The target was Rab-like protein 5 from Polyphaga.

Target sequence: MPRYKAKILIIGPINSGKSTLANFLCDLNITLPQNIRPTKGLRILEYDVGGSRSEIDVQLWDASGDDKYSSFWPVFRKNTDGVVFVYSQEDDFGVRKLDLMYNYFVTQPNLSPRACLVCAMHSEEINAKLSSTFSKVSQITVNLESQGEKFRQDFSKYVVSVVNTTINK

Starting minibinder sequence: MDKLKILVELSPPRKDVERETMTFREEEDAYVGEFLGPDLTVRFRADKNGMAKENAKELFDIVKEVFRER

Predicted structure:
Amino acid sequence: MPRYKAKILIIGPINSGKSTLANFLCDLNITLPQNIRPTKGLRILEYDVGGSRSEIDVQLWDASGDDKYSSFWPVFRKNTDGVVFVYSQEDDFGVRKLDLMYNYFVTQPNLSPRACLVCAMHSEEINAKLSSTFSKVSQITVNLESQGEKFRQDFSKYVVSVVNTTINK
Amino acid sequence: MDKLKILVELSPPRKDVERETMTFREEEDAYVGEFLGPDLTVRFRADKNGMAKENAKELFDIVKEVFRER
Repeated sequence: MPRYKAKILIIGPINSGKSTLANFLCDLNITLPQNIRPTKGLRILEYDVGGSRSEIDVQLWDASGDDKYSSFWPVFRKNTDGVVFVYSQEDDFGVRKLDLMYNYFVTQPNLSPRACLVCAMHSEEINAKLSSTFSKVSQITVNLESQGEKFRQDFSKYVVSVVNTTINK
Repeated sequence: MDKLKILVELSPPRKDVERETMTFREEEDAYVGEFLGPDLTVRFRADKNGMAKENAKELFDIVKEVFRER
């Protein structure tokens, strides 16, 4: 049975909610007996997509959006198969930072826009505040408390899309 | 199902570092890596649950490759 691996970077401005999203995907709030959080800068978690034995092993890189860690961006980018941008529509400056992140993590290494996903946290609708840079990138709204299962399904489809971009190279 | 978790701590550059050092070691409950360089100090710790050794070594090699190319 073929087994695929995907490195997926989760990035976004400070206070965007990305660590909560990573915890949800990995069920950490349910399965961990102690409070575990990134001390400073980066957390790497594993998550499976598919049946009970998973066809895809996902390595989630939950990376800090704090500017003081920008010197570590080359490590975040190395061998990354997909990039998930997380933002809150309440943070206008955070939205502008997404263009810089897209250029560094997607444009420069020539990743396909199909390997990218935008997650608008705590939003009932997708806002069109993002620049035309993101016009070919899928965007979804994320509300983990009321629509967590929908998010799991949407994210699983995204992971499959990421693997397809690596196979077709 | 066991999940790999690697916690990474980044620190400001250390001005007293004359040359870069890189270490990777095994502790009782974790694999630990450290890079000391003029641009960045990196420490990481990978729990021994699951296949942590190979994944921690992969992270160590990525960091080494990125900073050696500078």

Nothing was measured in the lab: every structure and effect described here was a computed prediction.

## Mutant 1

Binder leucine 4, in strand 1, was mutated to alanine. The leucine had rested against target Glu46 and shared a backbone hydrogen bond with it. Once alanine was in the sequence, predicted affinity was about unchanged, and the starting design remained the current lead. Ala4 kept both interactions, suggesting that neither needed a large side chain, although binder Lys3 lost its salt bridge to target Asp48.

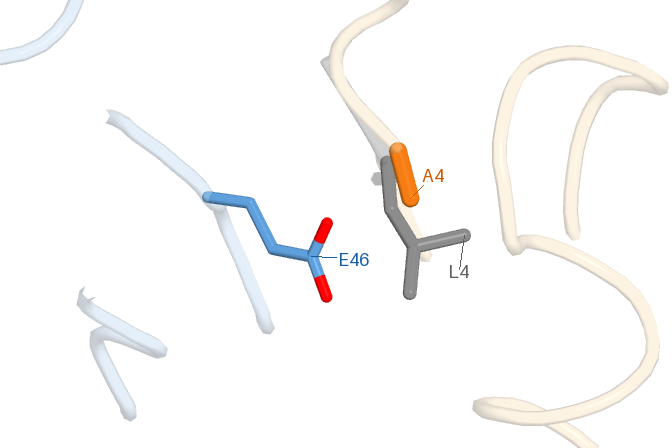
Leucine 4 to alanine beside target Glu46, with the old side chain gray, the new one orange and the target blue. Throughout, dashed lines are the polar contacts of just the one model drawn; the text counts only contacts that most of the models share.

## Mutant 2

Aspartate 2 to proline was combined with lysine 5 to glutamate. In the binder's opening loop, Asp2 had lacked a steady partner, while Lys5 in strand 1 had touched target Ile36 and Leu45. When both went in, predicted affinity rose, and this mutant became the current lead. Pro2 settled against target Cys26 and Leu28, Glu5 kept the Leu45 contact, and binder Glu69 gained a salt bridge to target Lys78. The added nonpolar packing may have helped, but the two mutations were not separated.

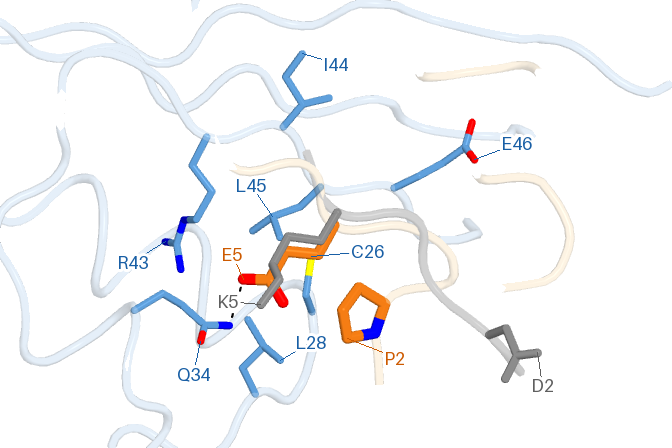
Aspartate 2 to proline and lysine 5 to glutamate, with target residues including Cys26, Leu28, Arg43 and Leu45.

## Mutant 3

Glutamate 58 to glutamine neutralized a residue in binder helix 1 that had formed a salt bridge with target Lys5. The mutant was predicted to bind about as strongly as the current lead and was not kept. Gln58 only grazed target Gln59, so the charge pair probably contributed little.

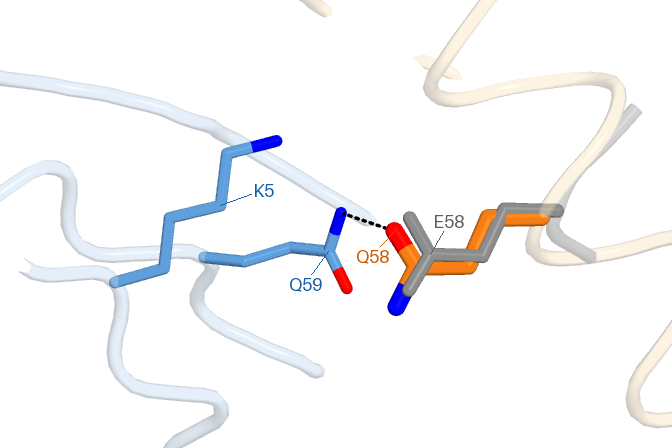
Glutamate 58 to glutamine, with target Lys5 and Gln59.

## Mutant 4

Binder glutamate 69, the helix 1 salt-bridge partner of target Lys78, was mutated to tyrosine. Relative to the current lead, predicted binding deteriorated sharply. The mutant could not be placed reliably on the target, leaving its contacts unknown. Loss of the negative charge facing Lys78 was one possible cause.

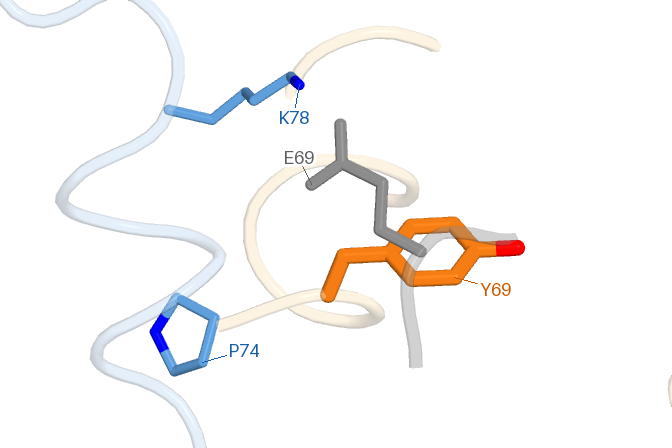
Glutamate 69 to tyrosine, overlaid on the earlier design's pose, with target Pro74 and Lys78.

## Mutant 5

Methionine 51 to serine changed a binder loop residue that had only brushed target Glu46. With serine, the binder appeared to bind more tightly in the prediction, and it became the current lead. Ser51 formed a hydrogen bond to Glu46, and binder Glu58 gained one to target Gln59. A small hydroxyl donor probably suited the target's carboxylate better than a long nonpolar chain had.

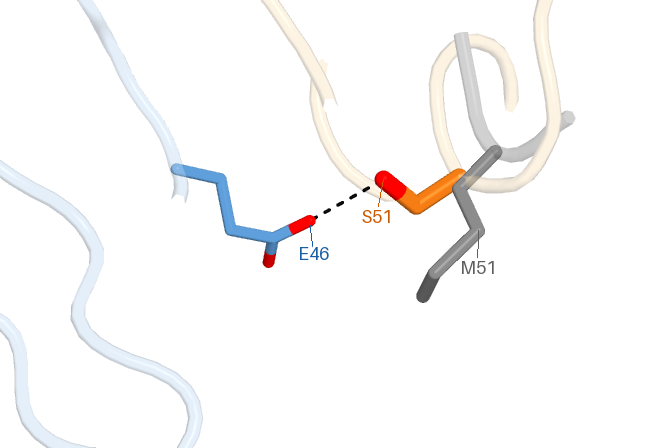
Methionine 51 to serine beside target Glu46.

## Mutant 6

Binder isoleucine 6, whose backbone paired with target Ile44, was mutated to valine. As a variant of the current lead, this was a weaker predicted binder. Val6 kept the backbone bond and lay against Ile44, while binder Asn55 gained a hydrogen bond to target Glu46. These contacts did not explain the decline.

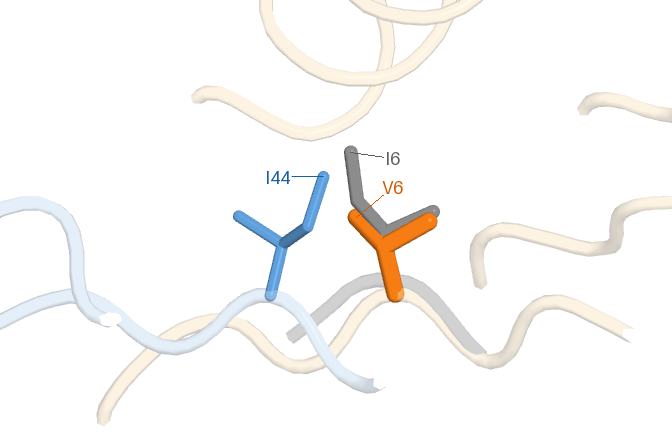
Isoleucine 6 to valine beside target Ile44.

## Mutant 7

Binder glutamate 5 was mutated to phenylalanine. The glutamate had touched target Leu45 and Arg43, forming a salt bridge with the latter. With the ring in place, computed affinity was about the same, and the current lead stood. Phe5 retained only Leu45, and binder Glu58 lost its bond to target Gln59. Hydrophobic contact may have offset the missing polar interactions.

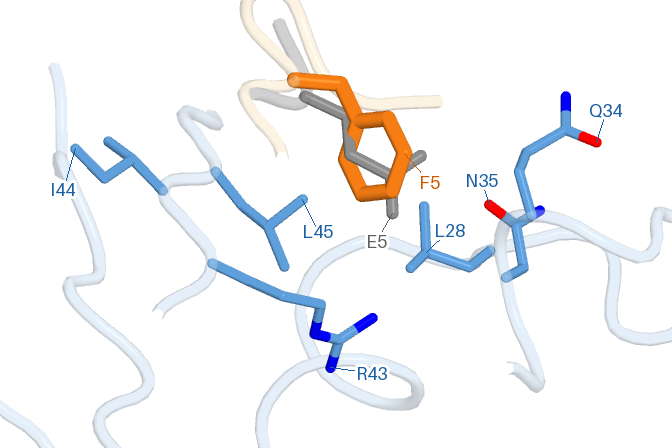
Glutamate 5 to phenylalanine, with target residues including Leu28, Arg43 and Leu45.

## Mutant 8

Leucine 4 to alanine was made again, now in a binder carrying Pro2, Glu5 and Ser51. Leu4 had still been lying against target Glu46 and bonding to its backbone. When alanine went in, predicted affinity rose greatly, and the mutant became the current lead.

Ala4 preserved both interactions, and the gains appeared in its neighbours. Binder Met1 reached target Leu28, Pro2 reached target Leu45, and Lys3 formed a salt bridge with Glu46, although binder Glu58 lost its bridge to target Lys5. The smaller side chain may have let the proline-bearing N-terminus settle closer. Since the same mutation had been neutral in the starting design, its value evidently depended on the surrounding sequence.

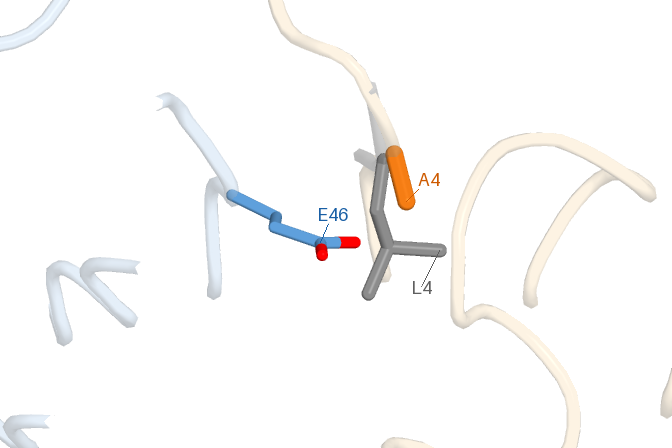
Leucine 4 to alanine beside target Glu46.

## Mutant 9

Methionine 1 to leucine was paired with glutamate 69 to asparagine. Binder Met1 had touched target Leu28 and shared a backbone bond with Cys26, while binder Glu69 had paired with target Lys78. Against the current lead, modelled binding deteriorated. Leu1 kept only the backbone bond, and Asn69 found no steady partner. Either the lost packing or the lost salt bridge could have been responsible.

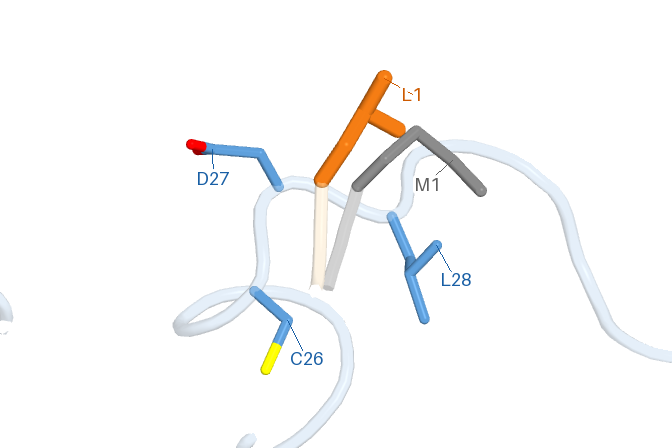
Methionine 1 to leucine, with target Cys26, Asp27 and Leu28.

## Mutant 10

The binder received leucine 40 to phenylalanine and arginine 43 to alanine. Its loop residue Leu40 had leaned on target Phe72, whereas its Arg43, in strand 4, had made no lasting target contact. With both mutations, the modelled binder appeared to hold less tightly. Phe40 still met Phe72, Ala43 remained unengaged, and binder Lys3 lost its salt bridge to target Glu46. The contacts at the mutated positions offered no clear explanation.

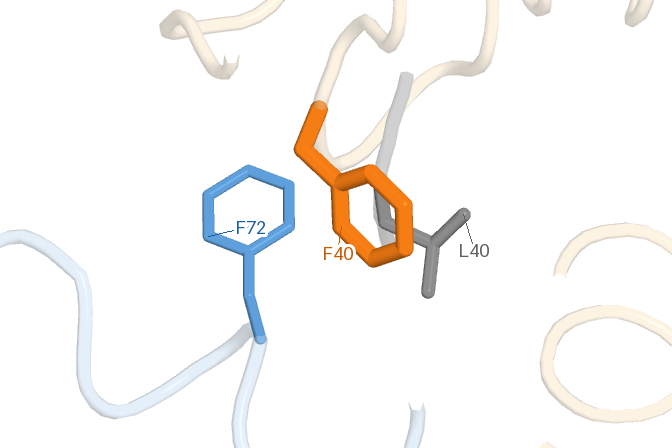
Leucine 40 to phenylalanine beside target Phe72.

## Mutant 11

Leucine 7 to phenylalanine enlarged a binder strand 1 residue that had lightly touched target Leu42 and Arg43. This mutant was a weaker predicted binder than the current lead. Phe7 lay against target Arg37 and Arg43, but binder Lys3 and Ala4 lost contacts with target Glu46, and binder Ile6 lost its packing against target Ile44. Accommodating the ring may have disturbed the rest of the strand.

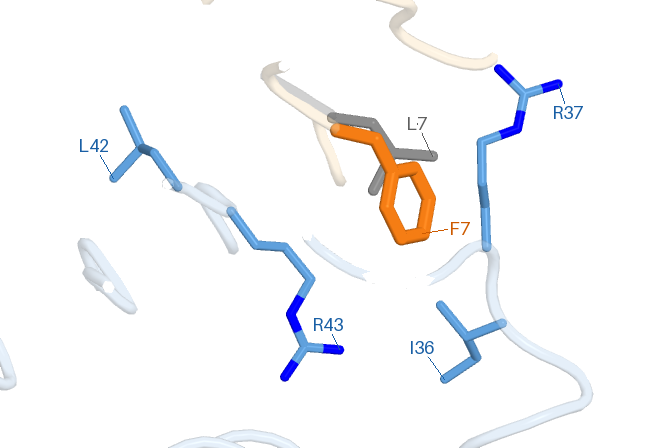
Leucine 7 to phenylalanine, with target Ile36, Arg37, Leu42 and Arg43.

## Mutant 12

Binder leucine 7, at the fringe of target Leu42 and Arg43, was next mutated to glutamate. Once it was in the sequence, predicted affinity was lower. Glu7 only skimmed the same residues, forming no salt bridge, and binder Ser51 lost its backbone hydrogen bond to target Glu46. As with phenylalanine, the cost may have arisen elsewhere along the interface, and a nearby arginine did not guarantee a charge pair.

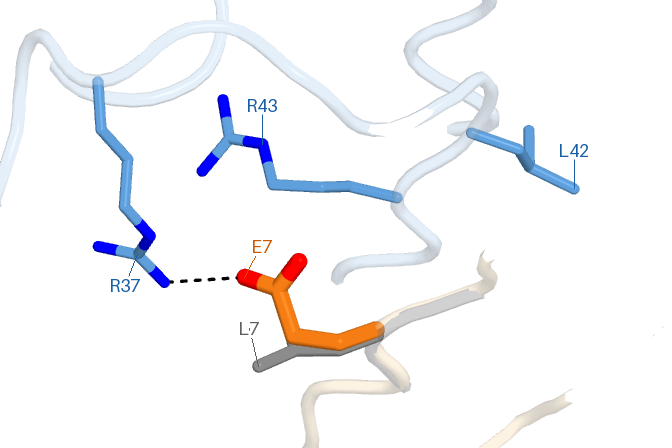
Leucine 7 to glutamate, with target Arg37, Leu42 and Arg43.

## Mutant 13

Isoleucine 6 to leucine came with valine 8 to arginine. These binder residues had met target Ile44 and Leu42, respectively, through both packing and backbone hydrogen bonds. When both were introduced, computed affinity fell steeply. Leu6 still touched Ile44 and Arg8 grazed target Lys40 and Leu42, but both backbone bonds disappeared, as did binder Met1's contacts. A long charged chain beside nonpolar Leu42 might have disrupted strand pairing, though neither mutation was tested alone.

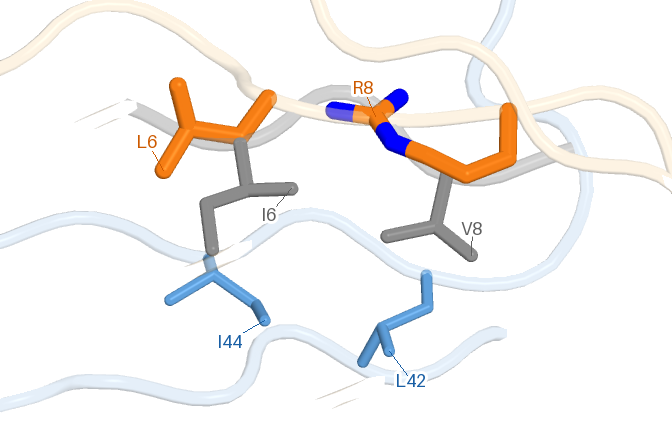
Isoleucine 6 to leucine and valine 8 to arginine, with target Leu42 and Ile44.

## Mutant 14

Leucine 7 to alanine was combined with leucine 59 to arginine. Binder Leu7 had brushed target Leu42 and Arg43, and Leu59 in binder helix 1 had covered target Ile44 and Trp61. The mutant was predicted to bind far less strongly than the current lead. The binder shifted: Arg59 formed a salt bridge with target Glu46, Ala7 scarcely reached Leu42, and Met1 lost its contacts. The new charge pair probably could not replace hydrophobic packing, although Ala7 may have shared the blame.

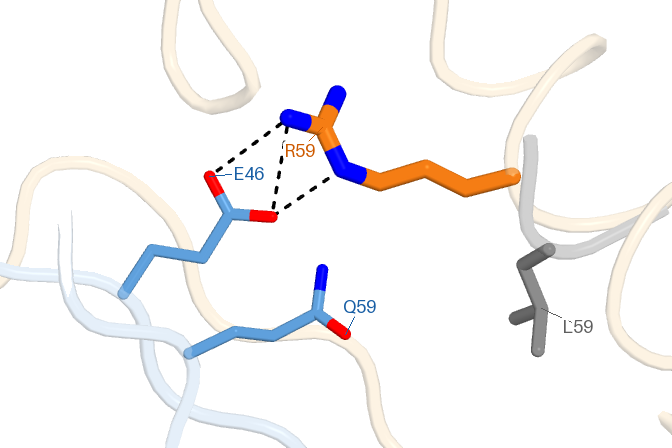
Leucine 59 to arginine, with the old binder overlaid on the new pose beside target Glu46 and Gln59.

## Mutant 15

Proline 2 to isoleucine accompanied serine 11 to glutamine. Binder Pro2 had nestled among target Cys26, Leu28 and Leu45, and Ser11 in strand 1 had just reached target Phe72. Relative to the current lead, predicted binding deteriorated greatly. Ile2 kept only Leu28, Gln11 stayed marginal, and binder Met1 let go of Cys26 and Leu28. The losses pointed toward the N-terminus, but this pair alone could not establish the cause.

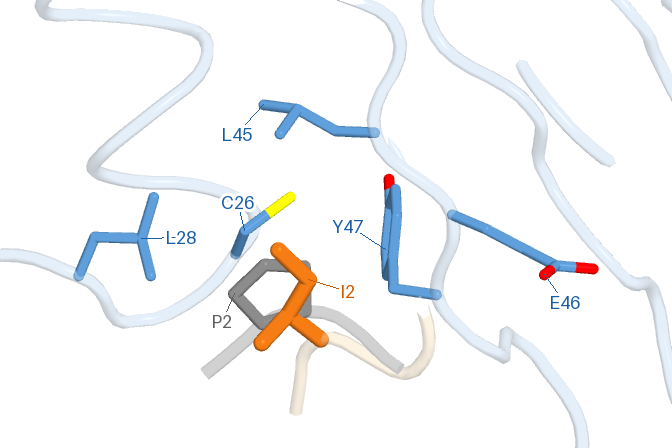
Proline 2 to isoleucine, with target residues including Cys26, Leu28 and Leu45.

## Mutant 16

Binder leucine 10, in strand 1, was mutated to arginine. The leucine had sat among target Gly41, Tyr69, Phe72 and Phe76, with a backbone bond to target Lys40. With arginine, the binder appeared to bind far less tightly in the model. Its pose moved, and Arg10 hydrogen-bonded to target Ser71 and the Lys68 backbone, keeping only Tyr69 of the former partners. The aromatic pocket probably favored a nonpolar side chain over a charge that was costly to bury.

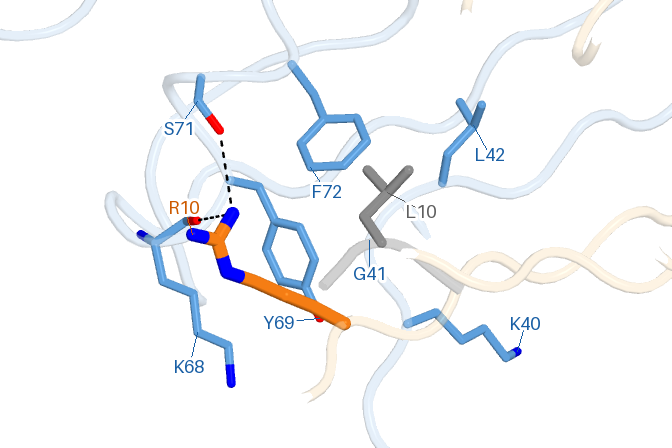
Leucine 10 to arginine, with target residues including Lys40, Lys68, Tyr69, Ser71 and Phe72.

## Mutant 17

Proline 2 to isoleucine was made alone, replacing the binder ring that had contacted target Cys26, Leu28 and Leu45. This variant of the current lead was a far weaker predicted binder. Again Ile2 retained only Leu28, and binder Met1 lost its hold. The mutation therefore sufficed for a large loss without Gln11, perhaps because proline's constrained backbone had positioned the loop.

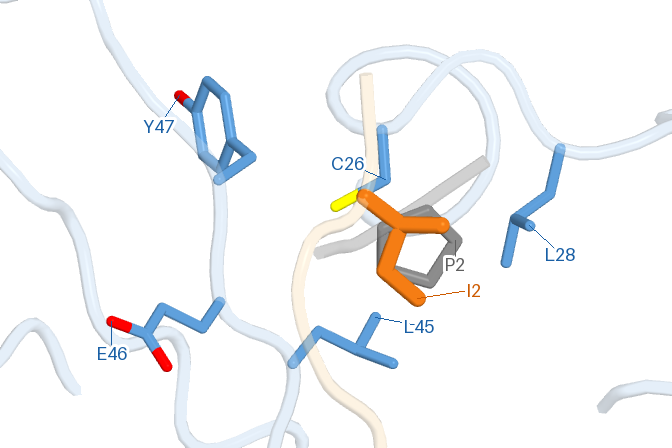
Proline 2 to isoleucine, with target Cys26, Leu28, Leu45, Glu46 and Tyr47.

## Mutant 18

Proline 2 to leucine was paired with asparagine 49 to leucine. Binder Pro2 had touched target Cys26, Leu28 and Leu45, while the binder's loop residue Asn49 had no stable target partner. Once both were in place, predicted affinity was lower. Leu2 preserved proline's contacts and Leu49 stayed unengaged, yet binder Met1 again lost Cys26 and Leu28. This fitted a role for proline in shaping the loop, although an effect of Leu49 could not be excluded.

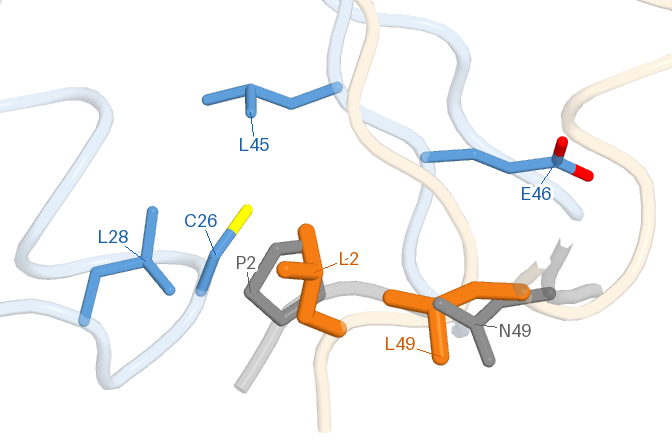
Proline 2 to leucine and asparagine 49 to leucine, with target Cys26, Leu28, Leu45 and Glu46.

## Mutant 19

Phenylalanine 67 to serine changed a binder helix 1 residue that had no steady target contact in the current lead. When serine went in, predicted affinity rose, and the mutation was kept. Ser67 made no steady contact either. Binder Val63 regained target Val75 and binder Glu58 regained target Lys5, while binder Pro2, Val42 and Asn55 lost contacts with target Leu45, Phe72 and Glu46, respectively. Removing the ring may have let the helix resettle, but these mixed changes did not clearly explain the gain.

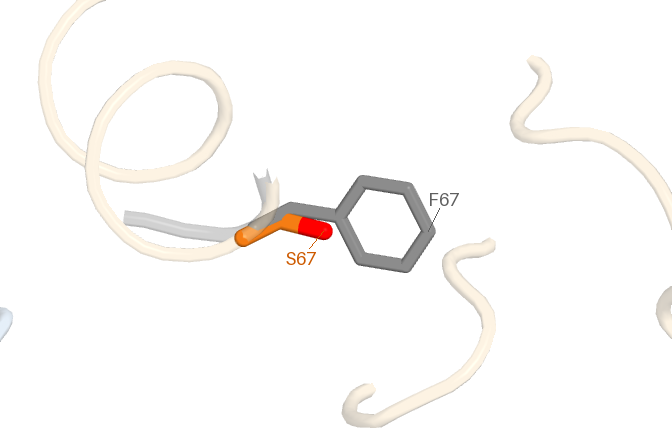
Phenylalanine 67 to serine, with no target residue near enough to draw.

## Final design

Mutant 19 ranked best overall, with a confidently modelled interface and far stronger predicted binding than the start. It carried aspartate 2 to proline, leucine 4 to alanine, lysine 5 to glutamate, methionine 51 to serine and phenylalanine 67 to serine.

Final sequence: MPKAEILVELSPPRKDVERETMTFREEEDAYVGEFLGPDLTVRFRADKNGSAKENAKELFDIVKEVSRER

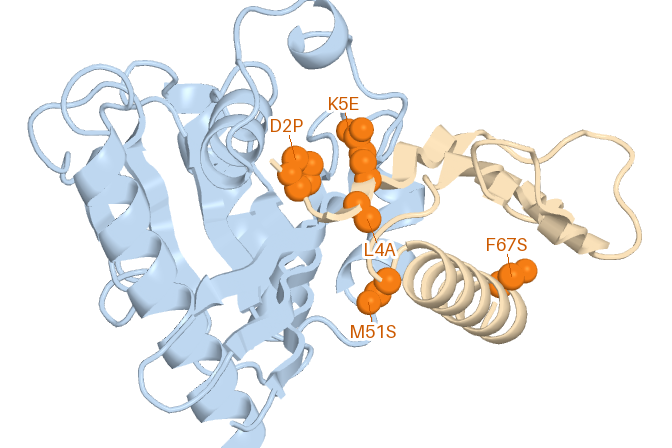
The final complex, with the target pale blue, the binder pale orange and side chains that differ from the start as orange spheres.

## What the predictions favored

The predictions favored a binder strand paired with the target's backbone, with Ala4, Ile6, Val8 and Leu10 opposite target Glu46, Ile44, Leu42 and Lys40. Nonpolar side chains suited this stretch: beta-branched ones at positions 6 and 8, and leucine at 10 in the pocket of target Tyr69, Phe72 and Phe76. Ahead of the strand, binder Met1 and a rigid Pro2 covered target Cys26 and Leu28. A small residue at binder position 4 helped only in the background containing Pro2, Glu5 and Ser51, while position 5 accepted glutamate or phenylalanine.

On the binder helix, the favored design placed hydrophobic Leu59, Ile62, Val63 and Val66 over the patch around target Trp61 and Val75, with acidic Glu65 and Glu69 facing target Lys78. Serine was preferred at binder position 51, where it bonded to target Glu46, and at 67, where its benefit seemed indirect.

The predictions argued against replacing binder Pro2, Leu7 or Glu69, shortening Ile6, or putting arginine at position 10. Arginine at 8 or 59 also looked unfavorable, though each was seen only alongside another mutation. New local contacts generally did not compensate when strand packing or the N-terminal hold was disturbed.